User: The target is a MoaF-like domain-containing protein: MNKKDLAGKTLVYAYDNGESYQLDFEEKLVKWTCIAGSAKGYSGTEIYDFAEVAPDILFVSWLEKSREVVSAVFNLNTMKVFCSYVYEMEKHQWEGKIISFSGR

The starting nanobody, numbered sequentially along its chain, is: QVQLVESGGGLVQPGGSLRLSCAASGFTFSKYDMAWFRQAPGKEREGVSWLRSSDGYATYVDSVKDRFTISRHNANNTVYLQMNMLKPEDTAIYYCAAARSLLPKRLQSYIEYWGQGTQVTVSS

Predicted complex (target, then binder):
């Protein structure tokens, strides 16, 4: 799987901290939307990097205009997500569940 | 000591405008991120806008994007929220908030100082 294969797909997931997100992939851009939690109602569109690091294990990362850095691993075999979030001098590691991964 | 005092709230018709002000005292204003939150009846307090002190980067919740503008005047220790094209769903108590370090878009739990709030009512 490459970025062309990812284009048109939507990924929905929820972290154990109560925040939930939707990612809408294009070939070069990803739109993220916070659909639950403290950042609910915020969205953005970012240039992203992608690699399928093992069968059905997706590594996705991007830098937001706010200078937030997001790196996430989506394991479609276990339906789990793991995220490293960096902003300024703060790093948080969150984990959660993949709710859906679907094409259009 | 520390005070955040909001003003400029009131009753306005849909499509109208209001400018909220928040006068700050008792801390080094230029070193604090400033934010606006709001709480509608029966709902939890939500973030509206955030303004980073270091470079002036601003963010807005999607529902107010292109209608609201946050700004600050460090010489007057004042942060503003210009609210245009107001809608009934913008009806809420609006709170000024300050913290030395905010995660963008987030986090009532990191707010060091809160204002008392000012009521904005948008009714037809």
């Amino acid at each position: 799987m490459n970025k062309k294969d990812l284009a048109g797909k939507t990924l929905v997931y929820a972290y154990d901290n109560g925040e939930s997100y939707q990612l809408d992939f294009e070939e070069k851009l990803v739109k993220w939307t916070c659909i639950a939690g403290s950042a609910k109602g915020y969205s953005g569109t970012e240039i992203y990097d992608f690699a399928e690091v093992a069968p059905d294990i997706l590594f996705v990362s991007w830098l937001e205009k706010s200078r937030e850095v997001v790196s996430a691993v989506f394991n479609l075999n276990t339906m789990k997500v793991f995220c490293s979030y960096v902003y300024e001098m703060e790093k948080h590691q969150w984990e959660g569940k993949i709710i859906s991964f679907s094409g259009r | 000591q520390v005070q955040l005092v909001e003003s400029g709230g009131g009753l306005v018709q849909p499509g109208g405008s209001l400018r909220l002000s928040c006068a700050a005292s008792g801390f080094t204003f230029s070193k604090y991120d400033m934010a606006w939150f709001r709480q509608a009846p029966g709902k939890e307090r939500e973030g509206v806008s955030w303004l980073r002190s270091s470079d002036g980067y601003a963010t807005y919740v999607d529902s107010v994007k292109d209608r609201f503008t946050i700004s600050r005047h460090n010489a007057n220790n004042t942060v503003y929220l210009q609210m245009n094209m107001l809608k009934p769903e913008d009806t809420a108590i609006y709170y000024c908030a300050a913290a030395r370090s905010l995660l963008p878009k987030r986090l009532q739990s990191y707010i060091e100082y809160w204002g008392q709030g000012t009521q904005v009512t948008v009714s037809s």

Expert: All structures and binding effects discussed here are computed predictions, not measurements.

User: What does D55V do in the binder's CDR2?

Expert: Predicted affinity falls sharply. Asp55 forms a salt bridge with the target's Arg67, and with valine there is no reliable docking arrangement. A neutral, hydrophobic side chain cannot pair with that positive charge, which probably explains the loss. The starting sequence remains the working design.

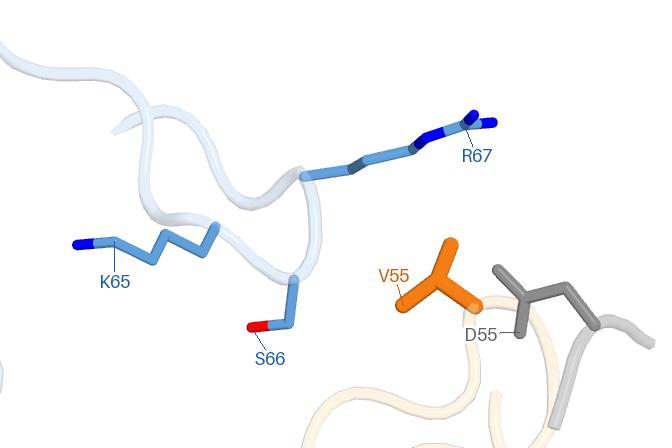
D55V beside target Lys65, Ser66 and Arg67, with the old side chain gray, the new one orange and target residues blue. Dashes in these pictures mark polar contacts in a single prediction; some don't hold up in repeat predictions, and the text doesn't count them.

User: What about P104H, in CDR3?

Expert: The predicted effect is strongly negative. Pro104 rests against the target's Ser66, Glu68 and Tyr87, whereas the histidine candidate cannot be placed with confidence. Proline is compact and restricts the backbone, so histidine may both crowd the site and loosen the loop.

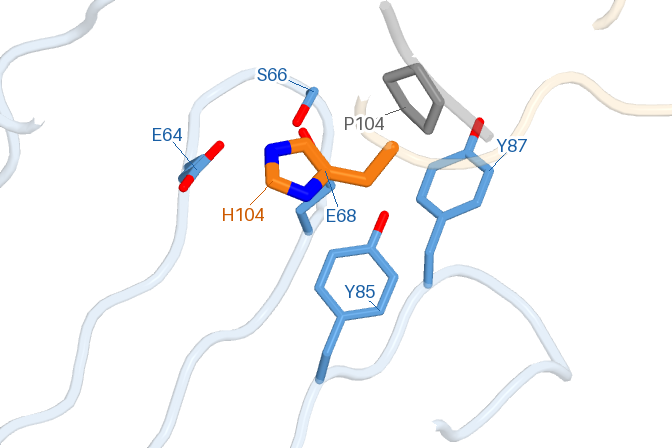
P104H overlaid on the working design's pose, near target Ser66, Glu68 and Tyr87.

User: And K105N, next door?

Expert: Predicted affinity falls steeply. Lys105 lies against the target's Trp32 and Tyr42 and forms salt bridges with Glu64 and Glu68. Asparagine gives no dependable complex, plausibly because it lacks both the reach and the charge for this acidic patch.

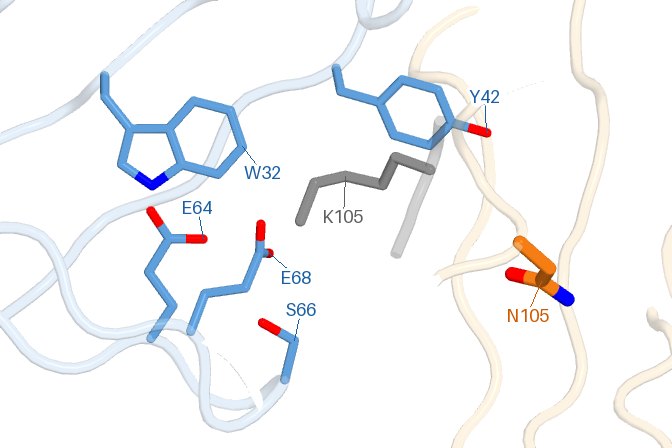
K105N overlaid on the working design's pose, among target Trp32, Tyr42, Glu64 and Glu68.

User: How does L103R/P104L fare?

Expert: It has a large negative predicted effect. Leu103 sits against the target's Tyr85 and Tyr87, with Pro104 also touching Tyr87, and the binding mode becomes uncertain once both change. Added charge beside the rings or a less constrained backbone could be responsible.

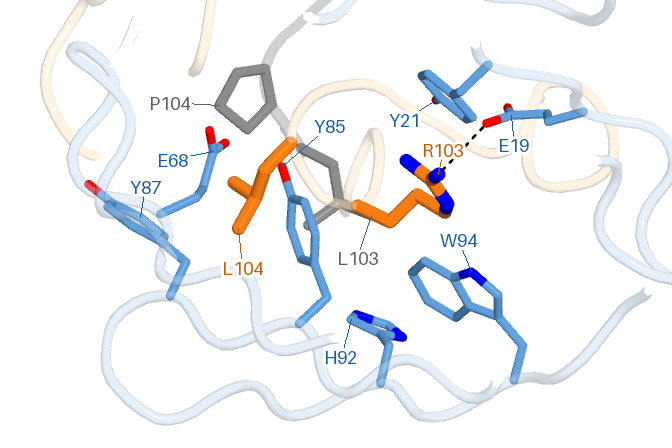
L103R/P104L with target Glu68, Tyr85 and Tyr87.

User: What happens with L102A/R106H?

Expert: Predicted affinity falls. Leu102 only grazes the target's Tyr87, but Arg106 makes salt bridges to target Glu19 and Glu68 and a hydrogen bond to Tyr21. The candidate has no trustworthy pose. Shorter, mostly neutral histidine seems the likelier cause, although the mutations are not separated.

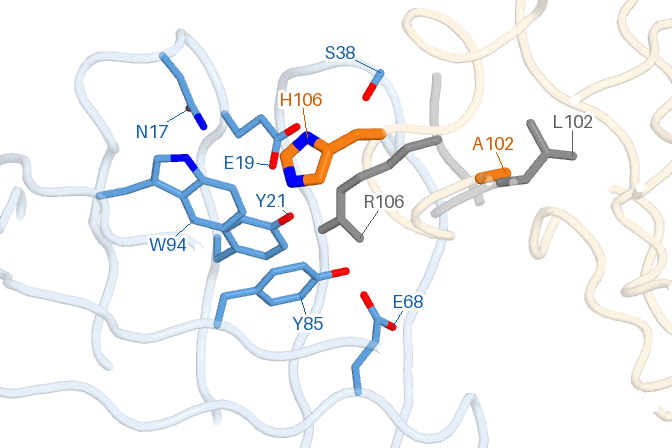
L102A/R106H near target Glu19, Tyr21 and Glu68.

User: Back in CDR2, what does R52Y do?

Expert: The predicted effect is strongly negative. Arg52 hydrogen-bonds to the target's Ser66 backbone and to Tyr87, despite lying near the like charge of Arg67. Tyrosine removes that repulsion but leaves the docking unresolved, suggesting that arginine's bonds or fit outweigh the electrostatic cost.

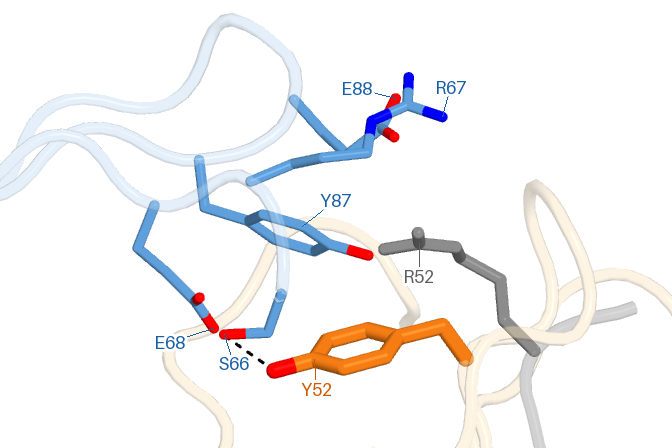
R52Y beside target Ser66, Arg67 and Tyr87.

User: And L103V?

Expert: Predicted affinity rises sharply, and this becomes the working design. Val103 keeps leucine's contacts with the target's Tyr85 and Tyr87 and adds Glu90. The binder's Tyr110 now touches and hydrogen-bonds to that glutamate, while its Lys105 gains a backbone hydrogen bond to target Tyr85 and loses contact with Trp32. The shorter side chain may let CDR3 settle closer to the target's strands.

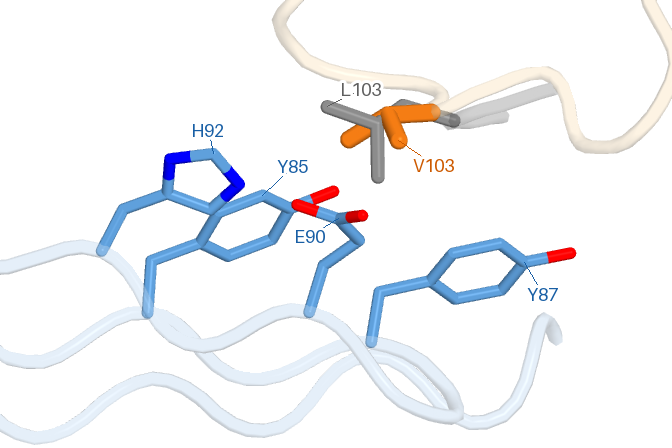
L103V with target Tyr85, Tyr87 and Glu90.

User: With Val103 in place, what does P104L do?

Expert: Predicted affinity falls a long way. Proline contacts the target's Glu68 and Tyr87, but leucine meets Tyr42 instead. The binder also loses the Val103 contact with target Glu90, the Lys105 backbone bond to target Tyr85 and the Arg106 contact with target Trp94. The mutation appears to displace the surrounding loop.

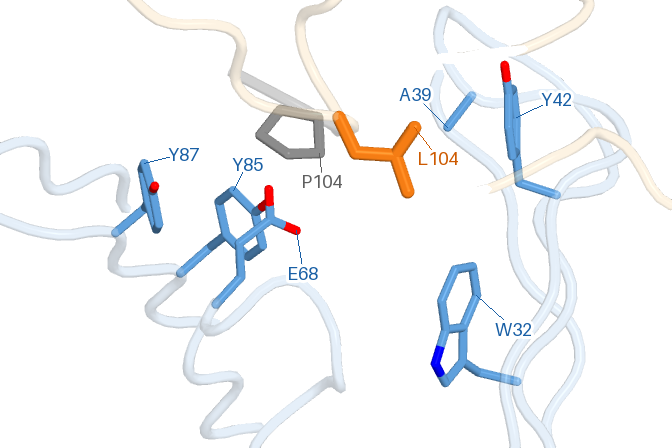
P104L among target Tyr42, Glu68, Tyr85 and Tyr87.

User: How about Y57K/L102A?

Expert: This candidate's predicted effect is strongly negative. Tyr57 lies against the target's Lys65 and Ser66, while Leu102 makes only glancing contact with target Tyr87. No convincing complex emerges after the change. Replacing a ring with a positive charge beside Lys65 could be unfavorable, though Ala102 may contribute.

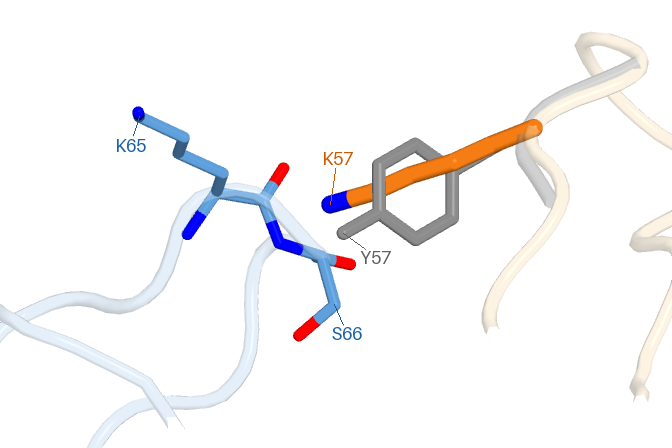
Y57K overlaid on the working design's pose, beside target Lys65 and Ser66.

User: What does L107I/Q108R do?

Expert: Predicted affinity rises, so both mutations join Val103 in the working design. Leu107 rests on the target's Ala39 and Tyr42, and Gln108 just brushes target Ser38. Their replacements each make a backbone hydrogen bond to Ser38. The binder's Trp50 also gains contact with target Tyr42 and Ser66, while its Asp62 loses some packing against target Gly41. Since the new bonds use the backbone, the benefit may come from loop shape, and neither mutation can be credited alone.

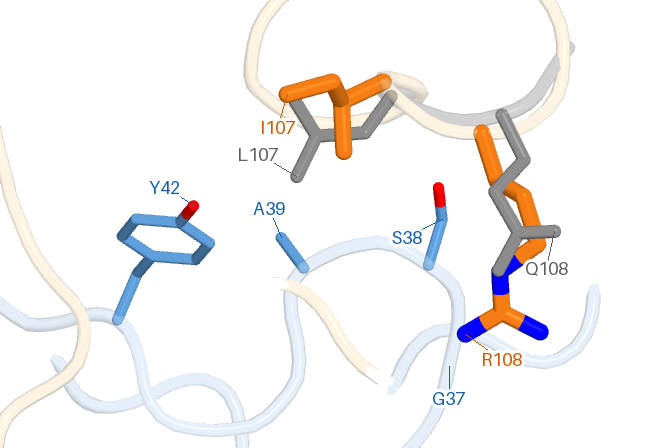
L107I/Q108R near target Ser38, Ala39 and Tyr42.

User: How does P104L behave in this background?

Expert: Again the predicted effect is large and negative. Proline still contacts the target's Glu68 and Tyr87, and this time leucine yields no reliable placement. Together with the histidine result, this suggests that the site needs proline's small, rigid ring.

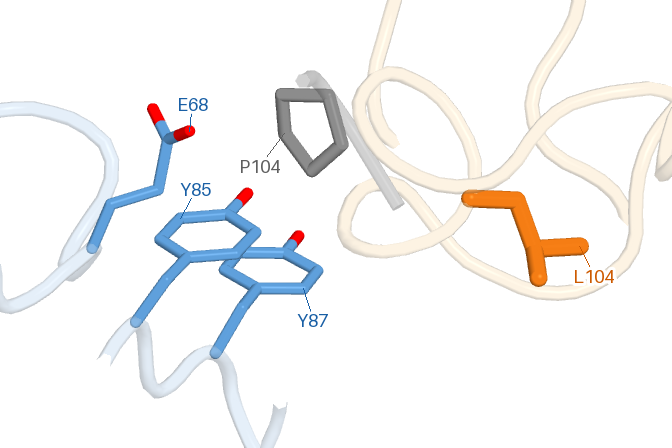
P104L overlaid on the working design's pose, near target Glu68, Tyr85 and Tyr87.

User: What about K105A?

Expert: Predicted affinity falls heavily. In the working design, Lys105 lies against the target's Tyr21 and Tyr85, pairs with Glu64 and Glu68, and bonds to Tyr85 through its backbone. Alanine, like asparagine, leaves the complex uncertain. Both retain a backbone able to form hydrogen bonds, so the long, charged side chain is probably what matters.

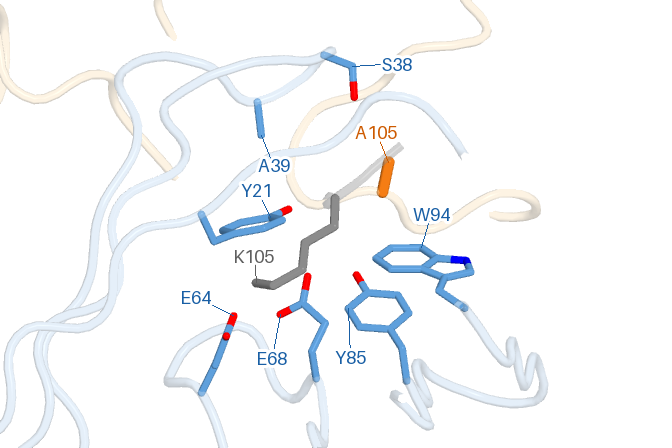
K105A among target Tyr21, Glu64, Glu68 and Tyr85.

User: And V103L, restoring the original residue?

Expert: The predicted effect is strongly negative. Val103 rests against the target's Tyr85, and the leucine candidate cannot be docked confidently. This agrees with the earlier preference for valine, though the contacts do not explain why leucine has a defined pose in the starting design and none here.

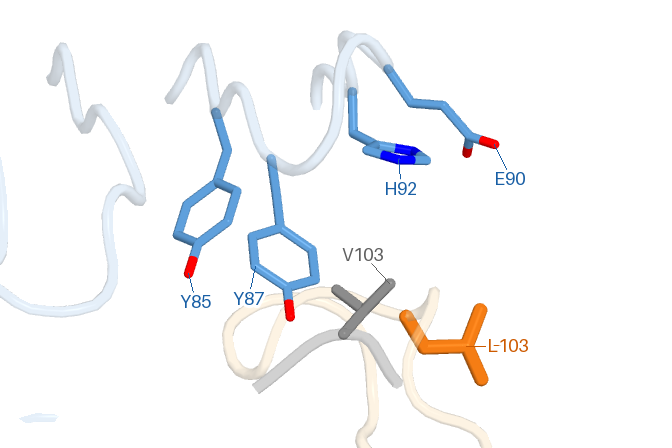
V103L beside target Tyr85, Tyr87 and Glu90.

User: What comes of P104Y/R106T?

Expert: A large fall in predicted affinity. Pro104 contacts the target's Glu68 and Tyr87, while Arg106 lies against target Trp94 and Glu19, forming a salt bridge with the latter. The candidate has no well-defined binding mode. Tyrosine may be too bulky, and threonine cannot replace the charge, but their shares of the loss are unknown.

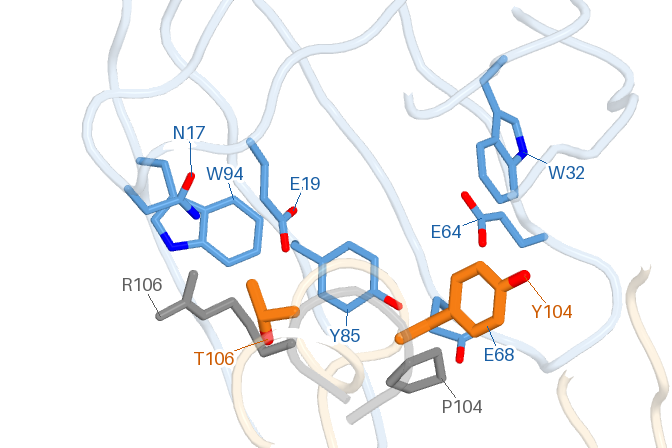
P104Y/R106T with target Glu19, Glu68 and Trp94.

User: How does Y57S fare?

Expert: Predicted affinity falls sharply. Tyr57 covers the target's Lys65 and Ser66, and serine gives no credible pose. Because serine adds no charge, losing the ring's broad packing surface seems sufficient to do harm.

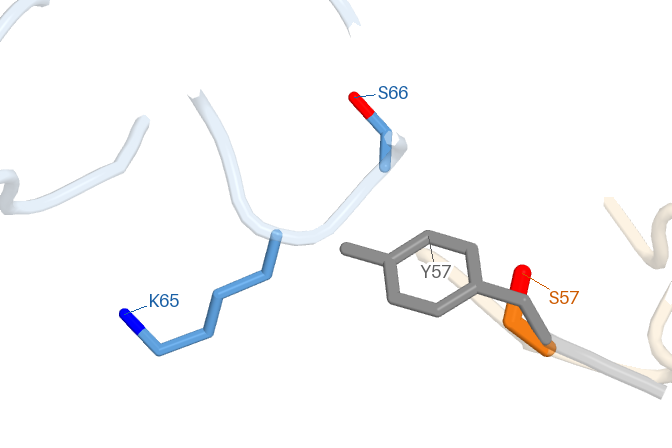
Y57S overlaid on the working design's pose, next to target Lys65 and Ser66.

User: What about L102F/Y110F?

Expert: The pair has a strongly negative predicted effect. Phe102, like leucine, only skims the target's Tyr87. Phe110 lacks the hydroxyl that suits Tyr110 to hydrogen bonding with target Glu90, and it keeps no consistent contact. The binder's Ser49 loses its backbone bond to target Tyr42, and its Trp50 comes away from Tyr42 and Ser66, although its Asp62 gains a bond to the target's Ser43 backbone. The missing hydroxyl is a plausible cause, but Phe102 cannot be excluded.

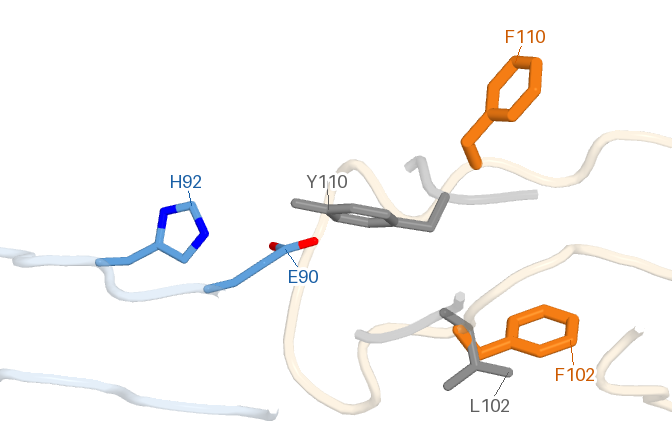
L102F/Y110F with target Glu90 and His92.

User: What does I107G do?

Expert: Predicted affinity falls steeply. Ile107 makes a backbone hydrogen bond to the target's Ser38, which glycine hardly reaches, and the binder's Arg108 loses its bond there too. Binder Trp50 also parts from target Tyr42. New contacts from Val103 to target Tyr87 and from Lys105 to target Trp32 do not compensate. Glycine's flexibility probably unsettles the loop, illustrating how a side chain can matter even when the backbone does the bonding.

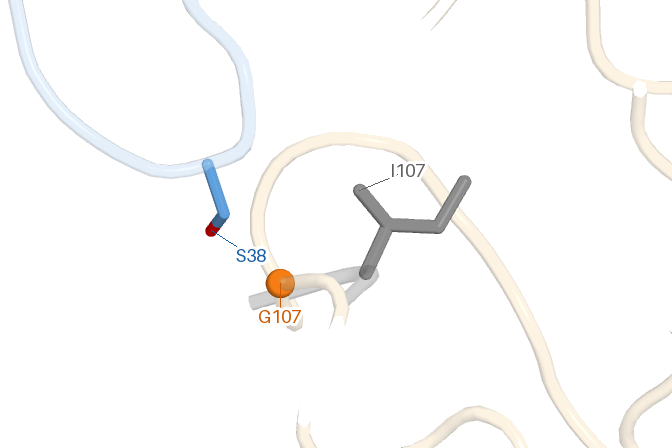
I107G beside target Ser38.

User: And R52G/D55N?

Expert: The predicted effect is large and negative. Arg52 bonds to the target's Ser66 backbone and Tyr87, and Asp55 pairs with target Arg67. Removing the first side chain and neutralizing the second leaves no dependable pose. Either could be responsible, since single mutations at both positions also lower predicted affinity.

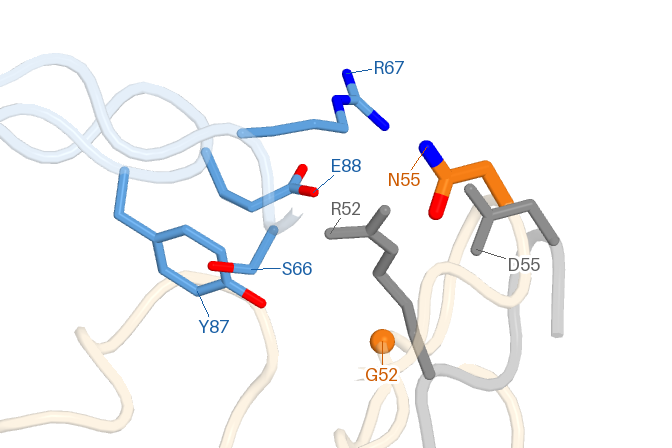
R52G/D55N near target Ser66, Arg67 and Tyr87.

User: Which design is best overall?

Expert: The working design carrying L103V/L107I/Q108R, whose predicted affinity is far above that of the start: QVQLVESGGGLVQPGGSLRLSCAASGFTFSKYDMAWFRQAPGKEREGVSWLRSSDGYATYVDSVKDRFTISRHNANNTVYLQMNMLKPEDTAIYYCAAARSLVPKRIRSYIEYWGQGTQVTVSS

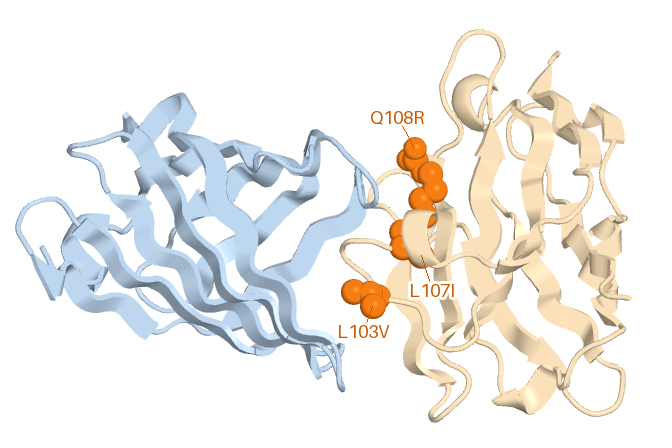
The whole final complex, with the target pale blue, the binder pale orange and the L103V/L107I/Q108R side chains as orange spheres.

User: What does this target want from a binder?

Expert: The predictions favor a CDR3 with compact Val103 and rigid Pro104 against the target's Tyr85 and Tyr87. Long, positive side chains follow: Lys105 for target Glu64 and Glu68, and Arg106 for target Glu19. Ile107 and Arg108, favored as a pair, present their backbone to target Ser38, and Tyr110 offers a hydrogen bond to target Glu90. Support for Arg106, Arg108 and Tyr110 is less direct, because they change only in double mutations.

In CDR2, the predictions favor hydrogen-bonding Arg52, acidic Asp55 and aromatic Tyr57 around the target's Lys65 to Arg67. The binder's Ser49, Trp50, Thr59, Val61 and Asp62 complete the modelled interface around target Gly41 to Ser43, though no candidate varies them.

The changes to avoid, by these predictions, are extra bulk at binder positions 103 and 104, glycine at 107, loss of the ring at 57 or the arginine at 52, and removal of the charges that form salt bridges.